# Nanobody variants against a DUF1795 domain-containing protein

The nanobody covered a surface where helices lie beside strands and loops on the target, a DUF1795 domain-containing protein from a Calditrichota bacterium. Much of that surface was hydrophobic, with acidic residues along its edges. All structures and binding outcomes here were predicted from a modelled interface, and none was measured.

Target sequence: MRQILRFALLFTTMGLIPLGAQQAEYEVEVAGQTYSATDNQPFTITSPQGEQFEIVIRRKETVEYNDNGIAFRYYSDMTFSTENDVGVITLTLDASESPLALIQIYSVPTTPDLIRKSLVEAFRNEFKSRQAEFLEESGREKIIQFNGVDCRGTVLEFYLARQRMQTEIYAFAKGASVIAVVLQHDMEDQELAEKYFSEIAATLR

Starting nanobody: QVQLVESGGGLVQAGGSLRLSCAASGSNGVIFERGWYRQAPGKQRELVAAIDLGLFIDYADSVKGRFTLSRDNAKNTVYLQMNSLKPEDTAVYYCNVRQEEDYWGQGTQVTVSS

The two are predicted to dock like this:
Amino acid sequence: MRQILRFALLFTTMGLIPLGAQQAEYEVEVAGQTYSATDNQPFTITSPQGEQFEIVIRRKETVEYNDNGIAFRYYSDMTFSTENDVGVITLTLDASESPLALIQIYSVPTTPDLIRKSLVEAFRNEFKSRQAEFLEESGREKIIQFNGVDCRGTVLEFYLARQRMQTEIYAFAKGASVIAVVLQHDMEDQELAEKYFSEIAATLR
Amino acid sequence: QVQLVESGGGLVQAGGSLRLSCAASGSNGVIFERGWYRQAPGKQRELVAAIDLGLFIDYADSVKGRFTLSRDNAKNTVYLQMNSLKPEDTAVYYCNVRQEEDYWGQGTQVTVSS
Repeated sequence: MRQILRFALLFTTMGLIPLGAQQAEYEVEVAGQTYSATDNQPFTITSPQGEQFEIVIRRKETVEYNDNGIAFRYYSDMTFSTENDVGVITLTLDASESPLALIQIYSVPTTPDLIRKSLVEAFRNEFKSRQAEFLEESGREKIIQFNGVDCRGTVLEFYLARQRMQTEIYAFAKGASVIAVVLQHDMEDQELAEKYFSEIAATLR
Repeated sequence: QVQLVESGGGLVQAGGSLRLSCAASGSNGVIFERGWYRQAPGKQRELVAAIDLGLFIDYADSVKGRFTLSRDNAKNTVYLQMNSLKPEDTAVYYCNVRQEEDYWGQGTQVTVSS
């Protein structure tokens, strides 16, 4: 039910929404010998001299993005994609549940306030075209921290297909760029959204 | 100063297809919207399909399911694939880029015959 309303489908218009990663499995080669390994499960390798070692391979819980003048960490079970357009790069981080994060990097002259207001209007219009019912037309103010720095944003709260949704929109300057951050989730997933979004926000530099 | 180069218009039979292309250059500002508008004789220019802030594609109701907007970011080009064309689609099609001002191509004629 909730996945048919996923934000990522709105962005691609042409294609499938990426799905989240499954439990990782590995093929491990050591000195010409191949071993099968499952994430976080011990397996034994044998050296050419006959010594045995117990190995555990773990998928990193979080990974780093460091490109296009910004860096942040995100949980590795999120699906990550990028889209380049003239003057803006969009990063999409999509959990298998409702939480969705977008990061836009504007490399052309602009201001945080202009971008934030433009995004608020674009999101409002898009969800209205899908018959969303907004709790407050103008949205409400919220302050969060990115890398420990306060950032004022706009929160849109609405019902879409009987699901209560929240979309938060922030923008700030970084060097000659403006960084916009959009955080969206179904309110039933608020704890999960807090987990994913706080890691991104705490490390976005 | 944005410059827009359109191509792909022409004459086609009803039920046929055309693909319009618009290459943009010279942009130095935020692109709030890019896409296609059209104007039939005696009518106001109307939206056909556009991308907002690189995020949303908005289609006119009359073209949904028949027209597809796509882009090739490496070429800074947007395409309008027009399928199942009807005589009502006959118009001059204009490429648009909106920044603080709107920039328009010269227009390309699409004519759909019965």

Numbering is sequential along each chain, not an antibody scheme. At the start, the binder's CDR1 and CDR2 loops met the target's helical face and nearby strands, while framework residues R71, N73 and N76 lay against target E83 to V86. Every change was made in the binder, and each variant was compared with the baseline, the best design up to that point.

## F56V and I57Q

In CDR2, F56 rested against target F7, A122, F123 and E126, while I57 had no steady partner. Replacing them with valine and glutamine sharply reduced predicted binding.

Neither new residue held a contact, and the binder took a different pose. Valine probably could not span the patch covered by the phenyl ring, though I57Q may have contributed.

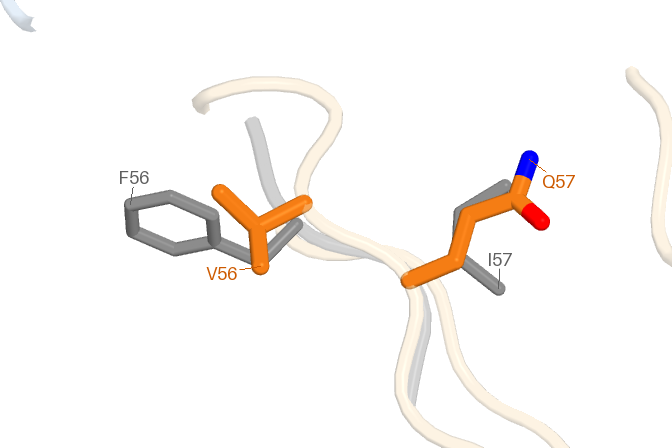
F56V and I57Q with the old binder laid onto the new pose, old side chains gray and new ones orange; target residues, blue in these close-ups, are too distant to be drawn here. Each close-up shows one of several predicted models, with close polar atoms joined by dashes; the text follows the consensus of the predictions, so the two can differ.

## G29R, V30T and I31M

Three consecutive CDR1 residues changed. G29 had grazed target V108, V30 had nestled among Y106, V108, T110 and I115, and I31 had leaned on V86. The variant was far less likely to bind, by the model.

No reliable pose emerged. Threonine would put a hydroxyl into a largely nonpolar site, and arginine would add bulk and charge to the loop, but the effects could not be separated.

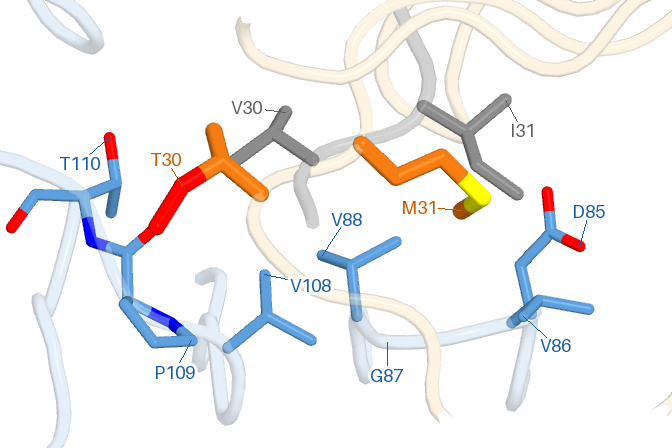
V30T and I31M near target V86, V108, P109 and T110.

## G29M and L53F

Methionine replaced G29, at the edge of target V108. Phenylalanine replaced CDR2 residue L53, which sat against target S118 and L119 and made a backbone hydrogen bond to Q104. Predicted binding fell steeply.

The model could not place this binder with confidence. A rigid ring may have crowded the space between helix and strand, or the loop may have resisted a long side chain at 29.

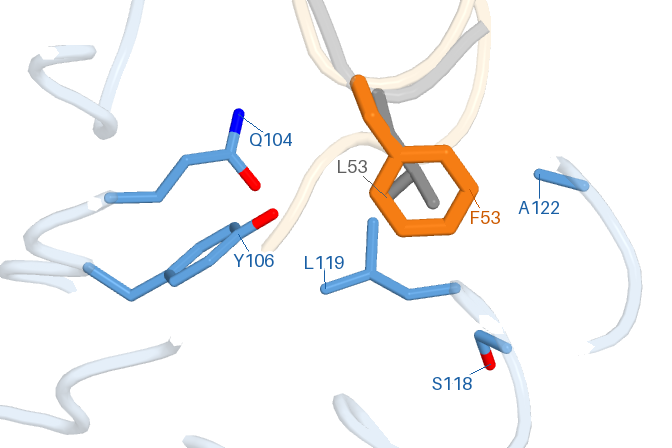
L53F among target Q104, Y106, S118, L119 and A122.

## G29A

This variant added only a methyl group to G29, which brushed target V108. Predicted binding was essentially unchanged, and the baseline stood.

Alanine touched V108 just as lightly. The position apparently had room for a small side chain but gained nothing from it.

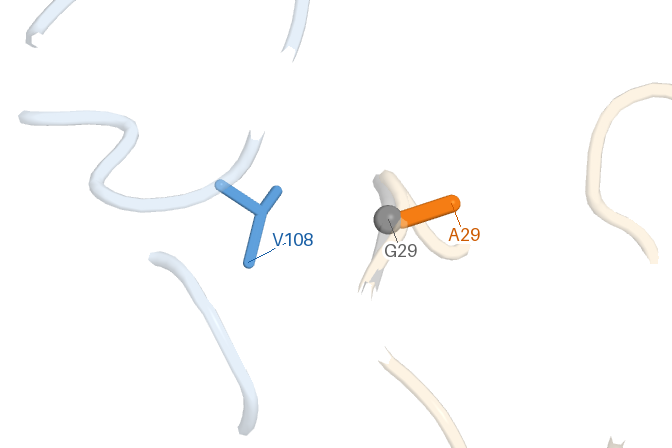
G29A beside target V108.

## L53I

L53, with its backbone bond to target Q104 and its contacts with S118 and L119, became its isomer isoleucine. The model judged this variant more likely to bind, and it became the baseline.

I53 kept those interactions and added target Y106. The pose shifted: binder L55 traded target F123 for T90, N73 gained target D85, and I31 left target V86. Branching nearer the backbone may have seated the loop better without adding volume.

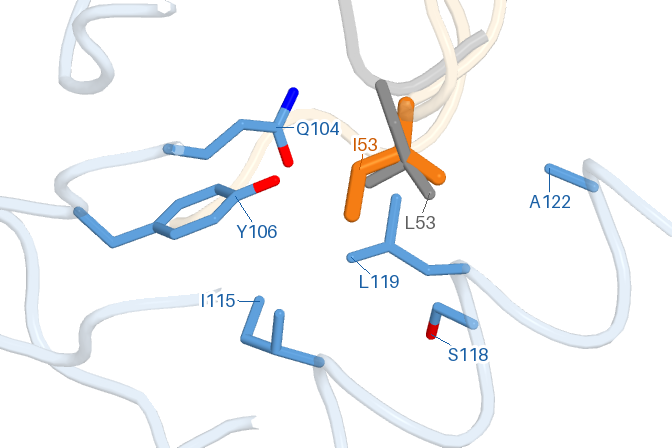
L53I with target Q104, Y106, I115, S118, L119 and A122.

## I53Y and F56L

I53 lay against target Y106, S118 and L119, and F56 against target L5, A122, F123 and E126. With tyrosine and leucine in their places, predicted binding was greatly reduced.

There was no dependable pose to inspect. The result echoed earlier losses involving a ring at 53 or the removal of one at 56, and either change could have been responsible.

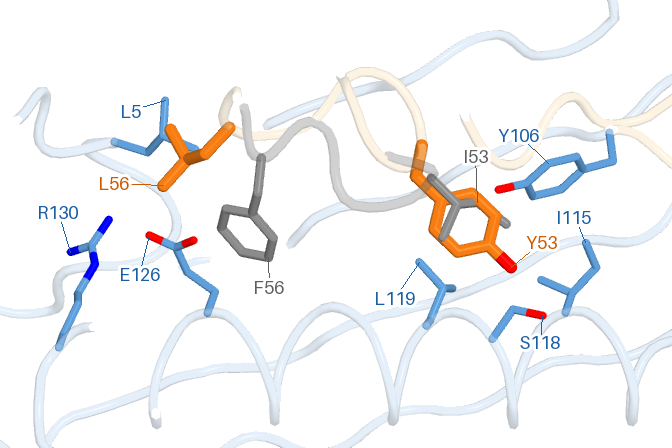
I53Y and F56L, with the variant laid onto the earlier design's pose, near target Y106, S118, L119, E126 and R130.

## N28F

N28 in CDR1, which only skimmed target V108 and P109, became phenylalanine. The variant was about as likely to bind as the baseline, by the model, and was not kept.

F28 settled against target V86, and binder I31 regained its contact there. Extra hydrophobic contact at this rim seemed to count for little.

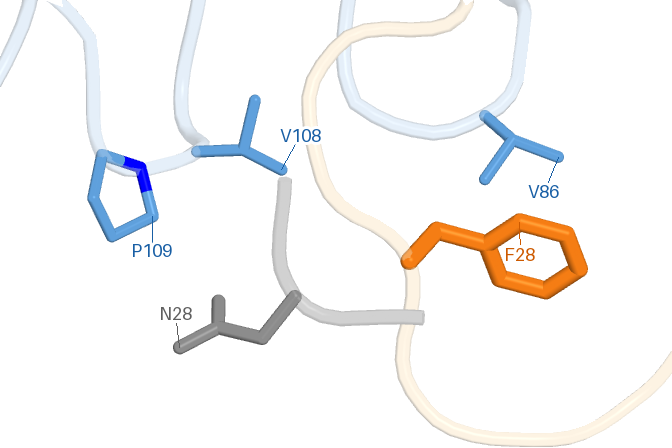
N28F near target V86, V108 and P109.

## G29L, F32T and L55V

G29 had grazed target V108, F32 in CDR1 had covered target L114 and S118, and L55 in CDR2 had reached target T90. Together, the three replacements brought a large drop in predicted binding.

The pose was again uncertain. Shortening two hydrophobic side chains could have cost packing, and every variant with a residue larger than alanine at 29 had failed to give a clear pose, though always alongside other changes.

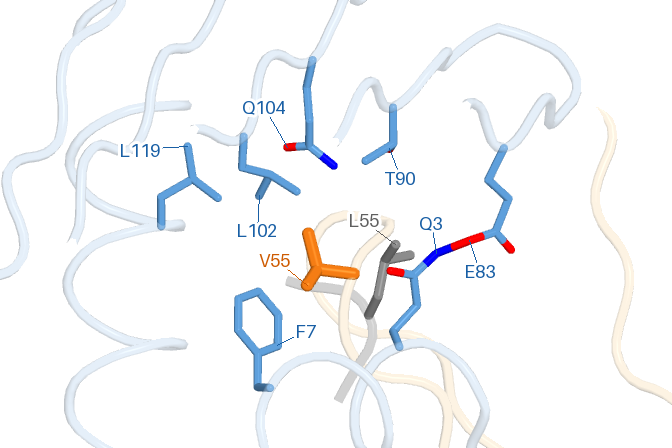
L55V near target E83, T90, L102, Q104 and L119.

## F32N and I53L

Asparagine replaced F32, which lay on target L114 and S118. I53, against target Y106, S118 and L119, reverted to leucine. By the model, the result was much less likely to bind.

N32 kept only a faint contact with S118, and L53 lost Y106. Binder L55 moved from target T90 back to Q104 and F123, and I31 returned to target V86. Undoing the earlier gain probably explained part of the loss, and a small polar residue at 32 the rest.

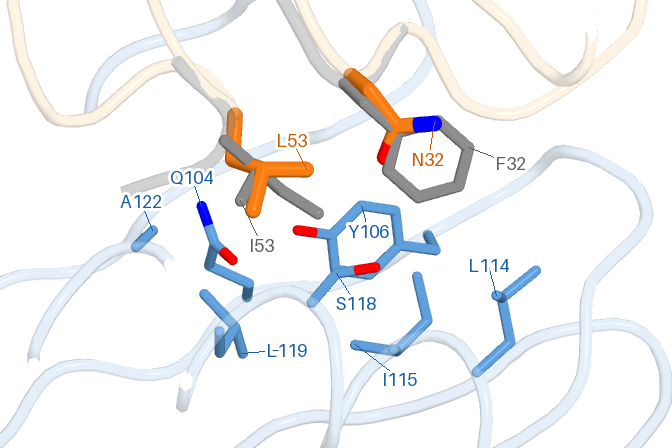
F32N and I53L with target Q104, Y106, L114, S118 and L119.

## F32L and G54A

Here F32, over target L114 and S118, became leucine. G54 in CDR2, hovering near target L119, A122 and F123, became alanine. Predicted binding improved, and both changes were carried forward.

A54 pressed against F123 and binder L55 gained target E83, while L32 only brushed S118. The new methyl may have filled a small gap or steadied the loop, though neither change was tested alone. Position 32 apparently did not need its ring contacts, at least in this pairing.

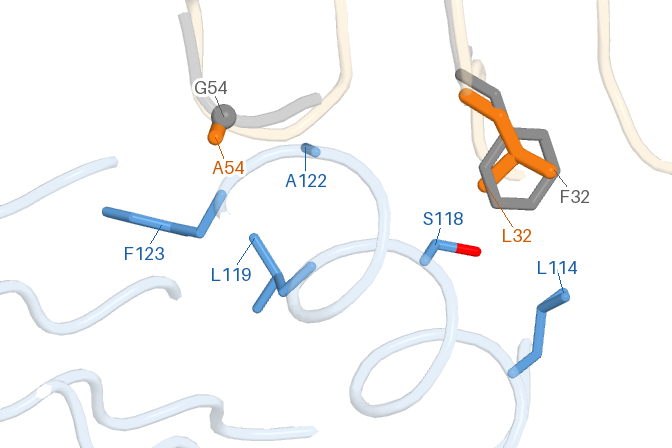
F32L and G54A with target L114, S118, L119, A122 and F123.

## D52Y

Tyrosine replaced D52, a CDR2 residue in glancing contact with target A122. The model saw no real difference in binding, so D52 stayed.

Y52 found no steady partner, but its neighbours rearranged. Binder A54 traded target F123 for D85, L55 traded target E83 for L102 and F123, and V30 lost target I115. The gains and losses may have cancelled.

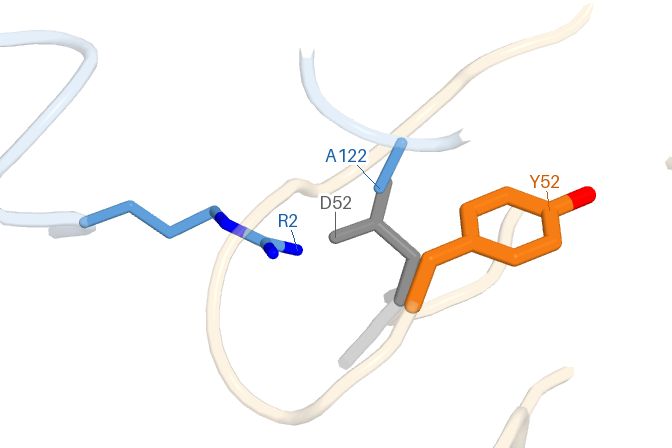
D52Y with target R2 and A122.

## N28I and L32P

Both old residues made only light contact, N28 with target V108 and P109, and L32 with target S118. With isoleucine and proline there, predicted binding was severely reduced.

I28 skimmed target V86 and V108, and P32 had no lasting contact. Such small differences did not explain the loss. Proline lacks a backbone NH and restricts backbone angles, so it may have distorted the end of CDR1.

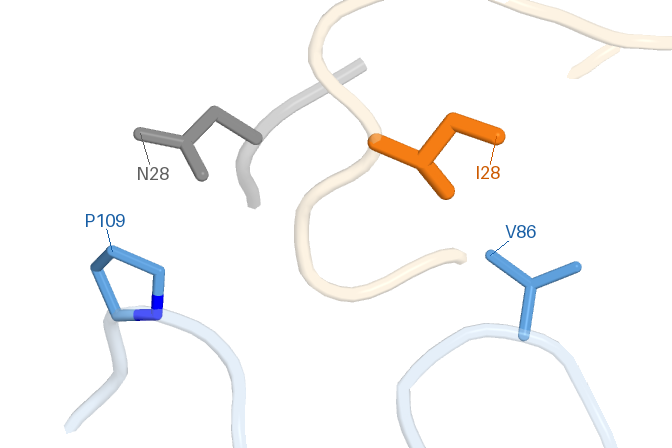
N28I near target V86 and P109.

## L55S and F56Y

L55 had rested on target E83 and T90, and F56 on target F7, A122, F123 and E126. Changing them to serine and tyrosine left the variant far less likely to bind, by the model.

S55 made no steady contact, and Y56 retained only F123 and E126. Serine was probably too short to reach the strands, while the added hydroxyl may have displaced the ring.

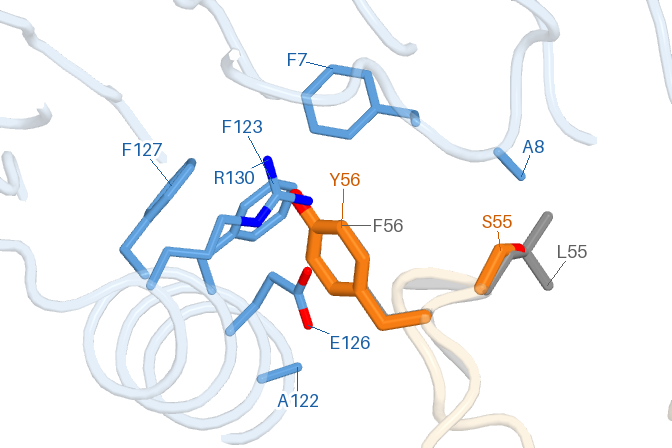
L55S and F56Y near target F7, A122, F123, E126 and R130.

## V30P, I53L and D58S

V30 had touched target Y106, T110 and I115, and I53 target Y106, S118 and L119. D58 in CDR2 had no steady partner. This combination improved predicted binding and became the baseline.

P30 kept valine's contacts and added V108. L53 gave up Y106 but preserved the backbone bond to Q104, and S58 stayed clear of the target. Binder D52 closed on target A122, while F56 lost target F7.

Proline may have stiffened CDR1 in a suitable shape, and removing a negative charge may have helped near an acidic surface. No change could be credited alone, but isoleucine at 53 was evidently not required.

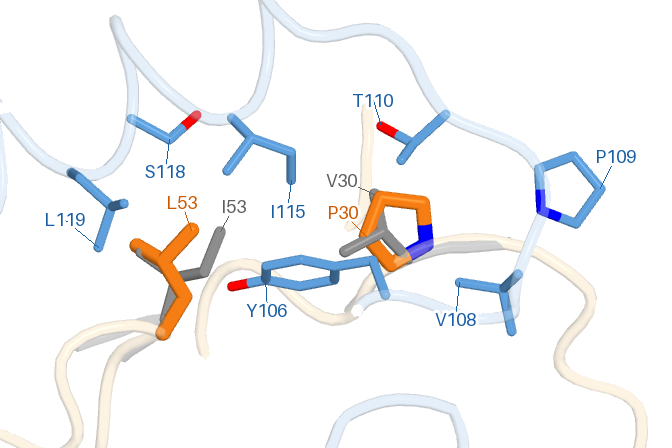
V30P and I53L with target Y106, V108, T110, I115, S118 and L119.

## P30F and L55G

Phenylalanine replaced P30 in its site among target Y106, V108, T110 and I115. Glycine replaced L55, which lay on target E83 and T90. Predicted binding was reduced.

F30 traded V108 for L114, and G55 merely grazed target I4 and L5. Binder R34 formed a salt bridge with target D85, while D52 lost target A122. The ring found room, so the missing leucine was a plausible cause, although the effects were not separated.

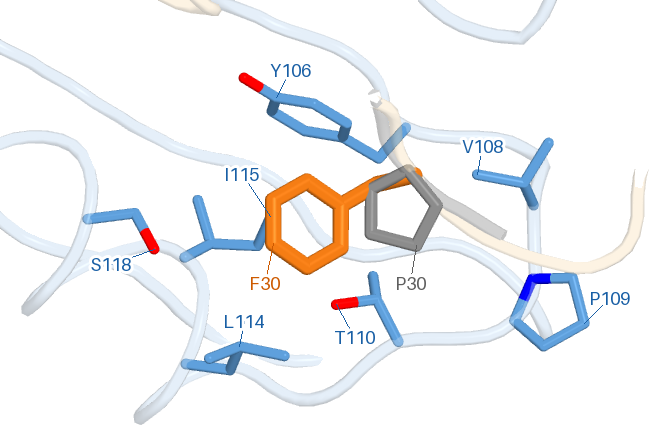
P30F with target Y106, V108, T110, L114 and I115.

## N28Y, F56Y and I57W

N28 had brushed target V108 and P109, F56 had met target A8, A122, F123 and E126, and I57 had no steady contact. The three aromatic replacements made binding much less likely, by the model.

Y28 remained peripheral, W57 found no partner, and Y56 again kept only F123 and E126. Binder D52 lost target A122, and N73 lost its packing against target N84. The repeated pattern cast suspicion on F56Y without isolating it.

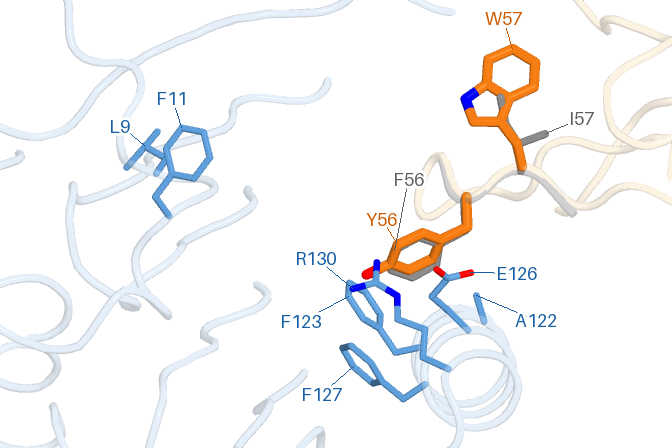
F56Y and I57W near target A122, F123, E126, F127 and R130.

## The final design

The best design carried V30P, F32L, G54A and D58S, with position 53 back at leucine. It was far more likely to bind than the start, by the model, and its predicted interface was confident.

Final nanobody: QVQLVESGGGLVQAGGSLRLSCAASGSNGPILERGWYRQAPGKQRELVAAIDLALFISYADSVKGRFTLSRDNAKNTVYLQMNSLKPEDTAVYYCNVRQEEDYWGQGTQVTVSS

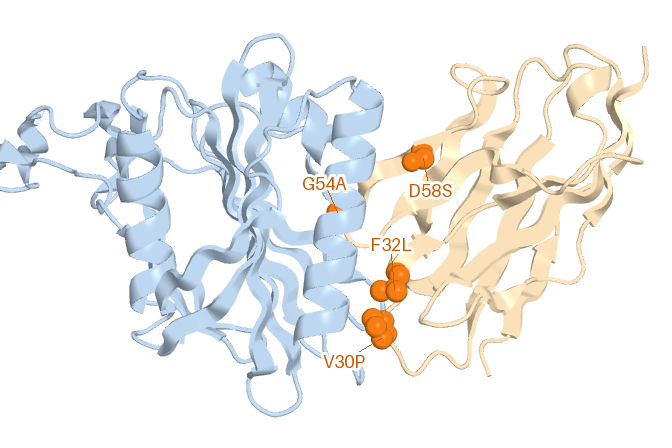
The final complex, with the target pale blue, the binder pale orange and side chains that differ from the start as orange spheres.

## What this target wants

The predictions favored a closely fitted, hydrophobic CDR2. That meant leucine or isoleucine at binder position 53, against target S118 and L119 with a backbone bond to Q104, and alanine at 54 against target F123. It also meant leucine at 55 reaching target E83 and T90, and phenylalanine at 56 over target A122, F123 and E126. In CDR1, they favored a compact nonpolar residue at 30, proline in the best design, among target Y106, V108, T110 and I115, with leucine or phenylalanine at 32.

In the final model, binder R71 formed salt bridges with target E83 and D85, and N73 hydrogen-bonded to target E83 and the N84 backbone. Binder N76 met target V86, and E100 in CDR3 met target L114. These binder positions were never varied, so their importance was untested.

The predictions weighed against replacing F56, shortening L55, or placing a ring at 53, a large residue at 29, or a polar residue or proline at 32. All of those warnings came from combined changes. Aromatic rings added singly at 28 and 52 brought no predicted gain.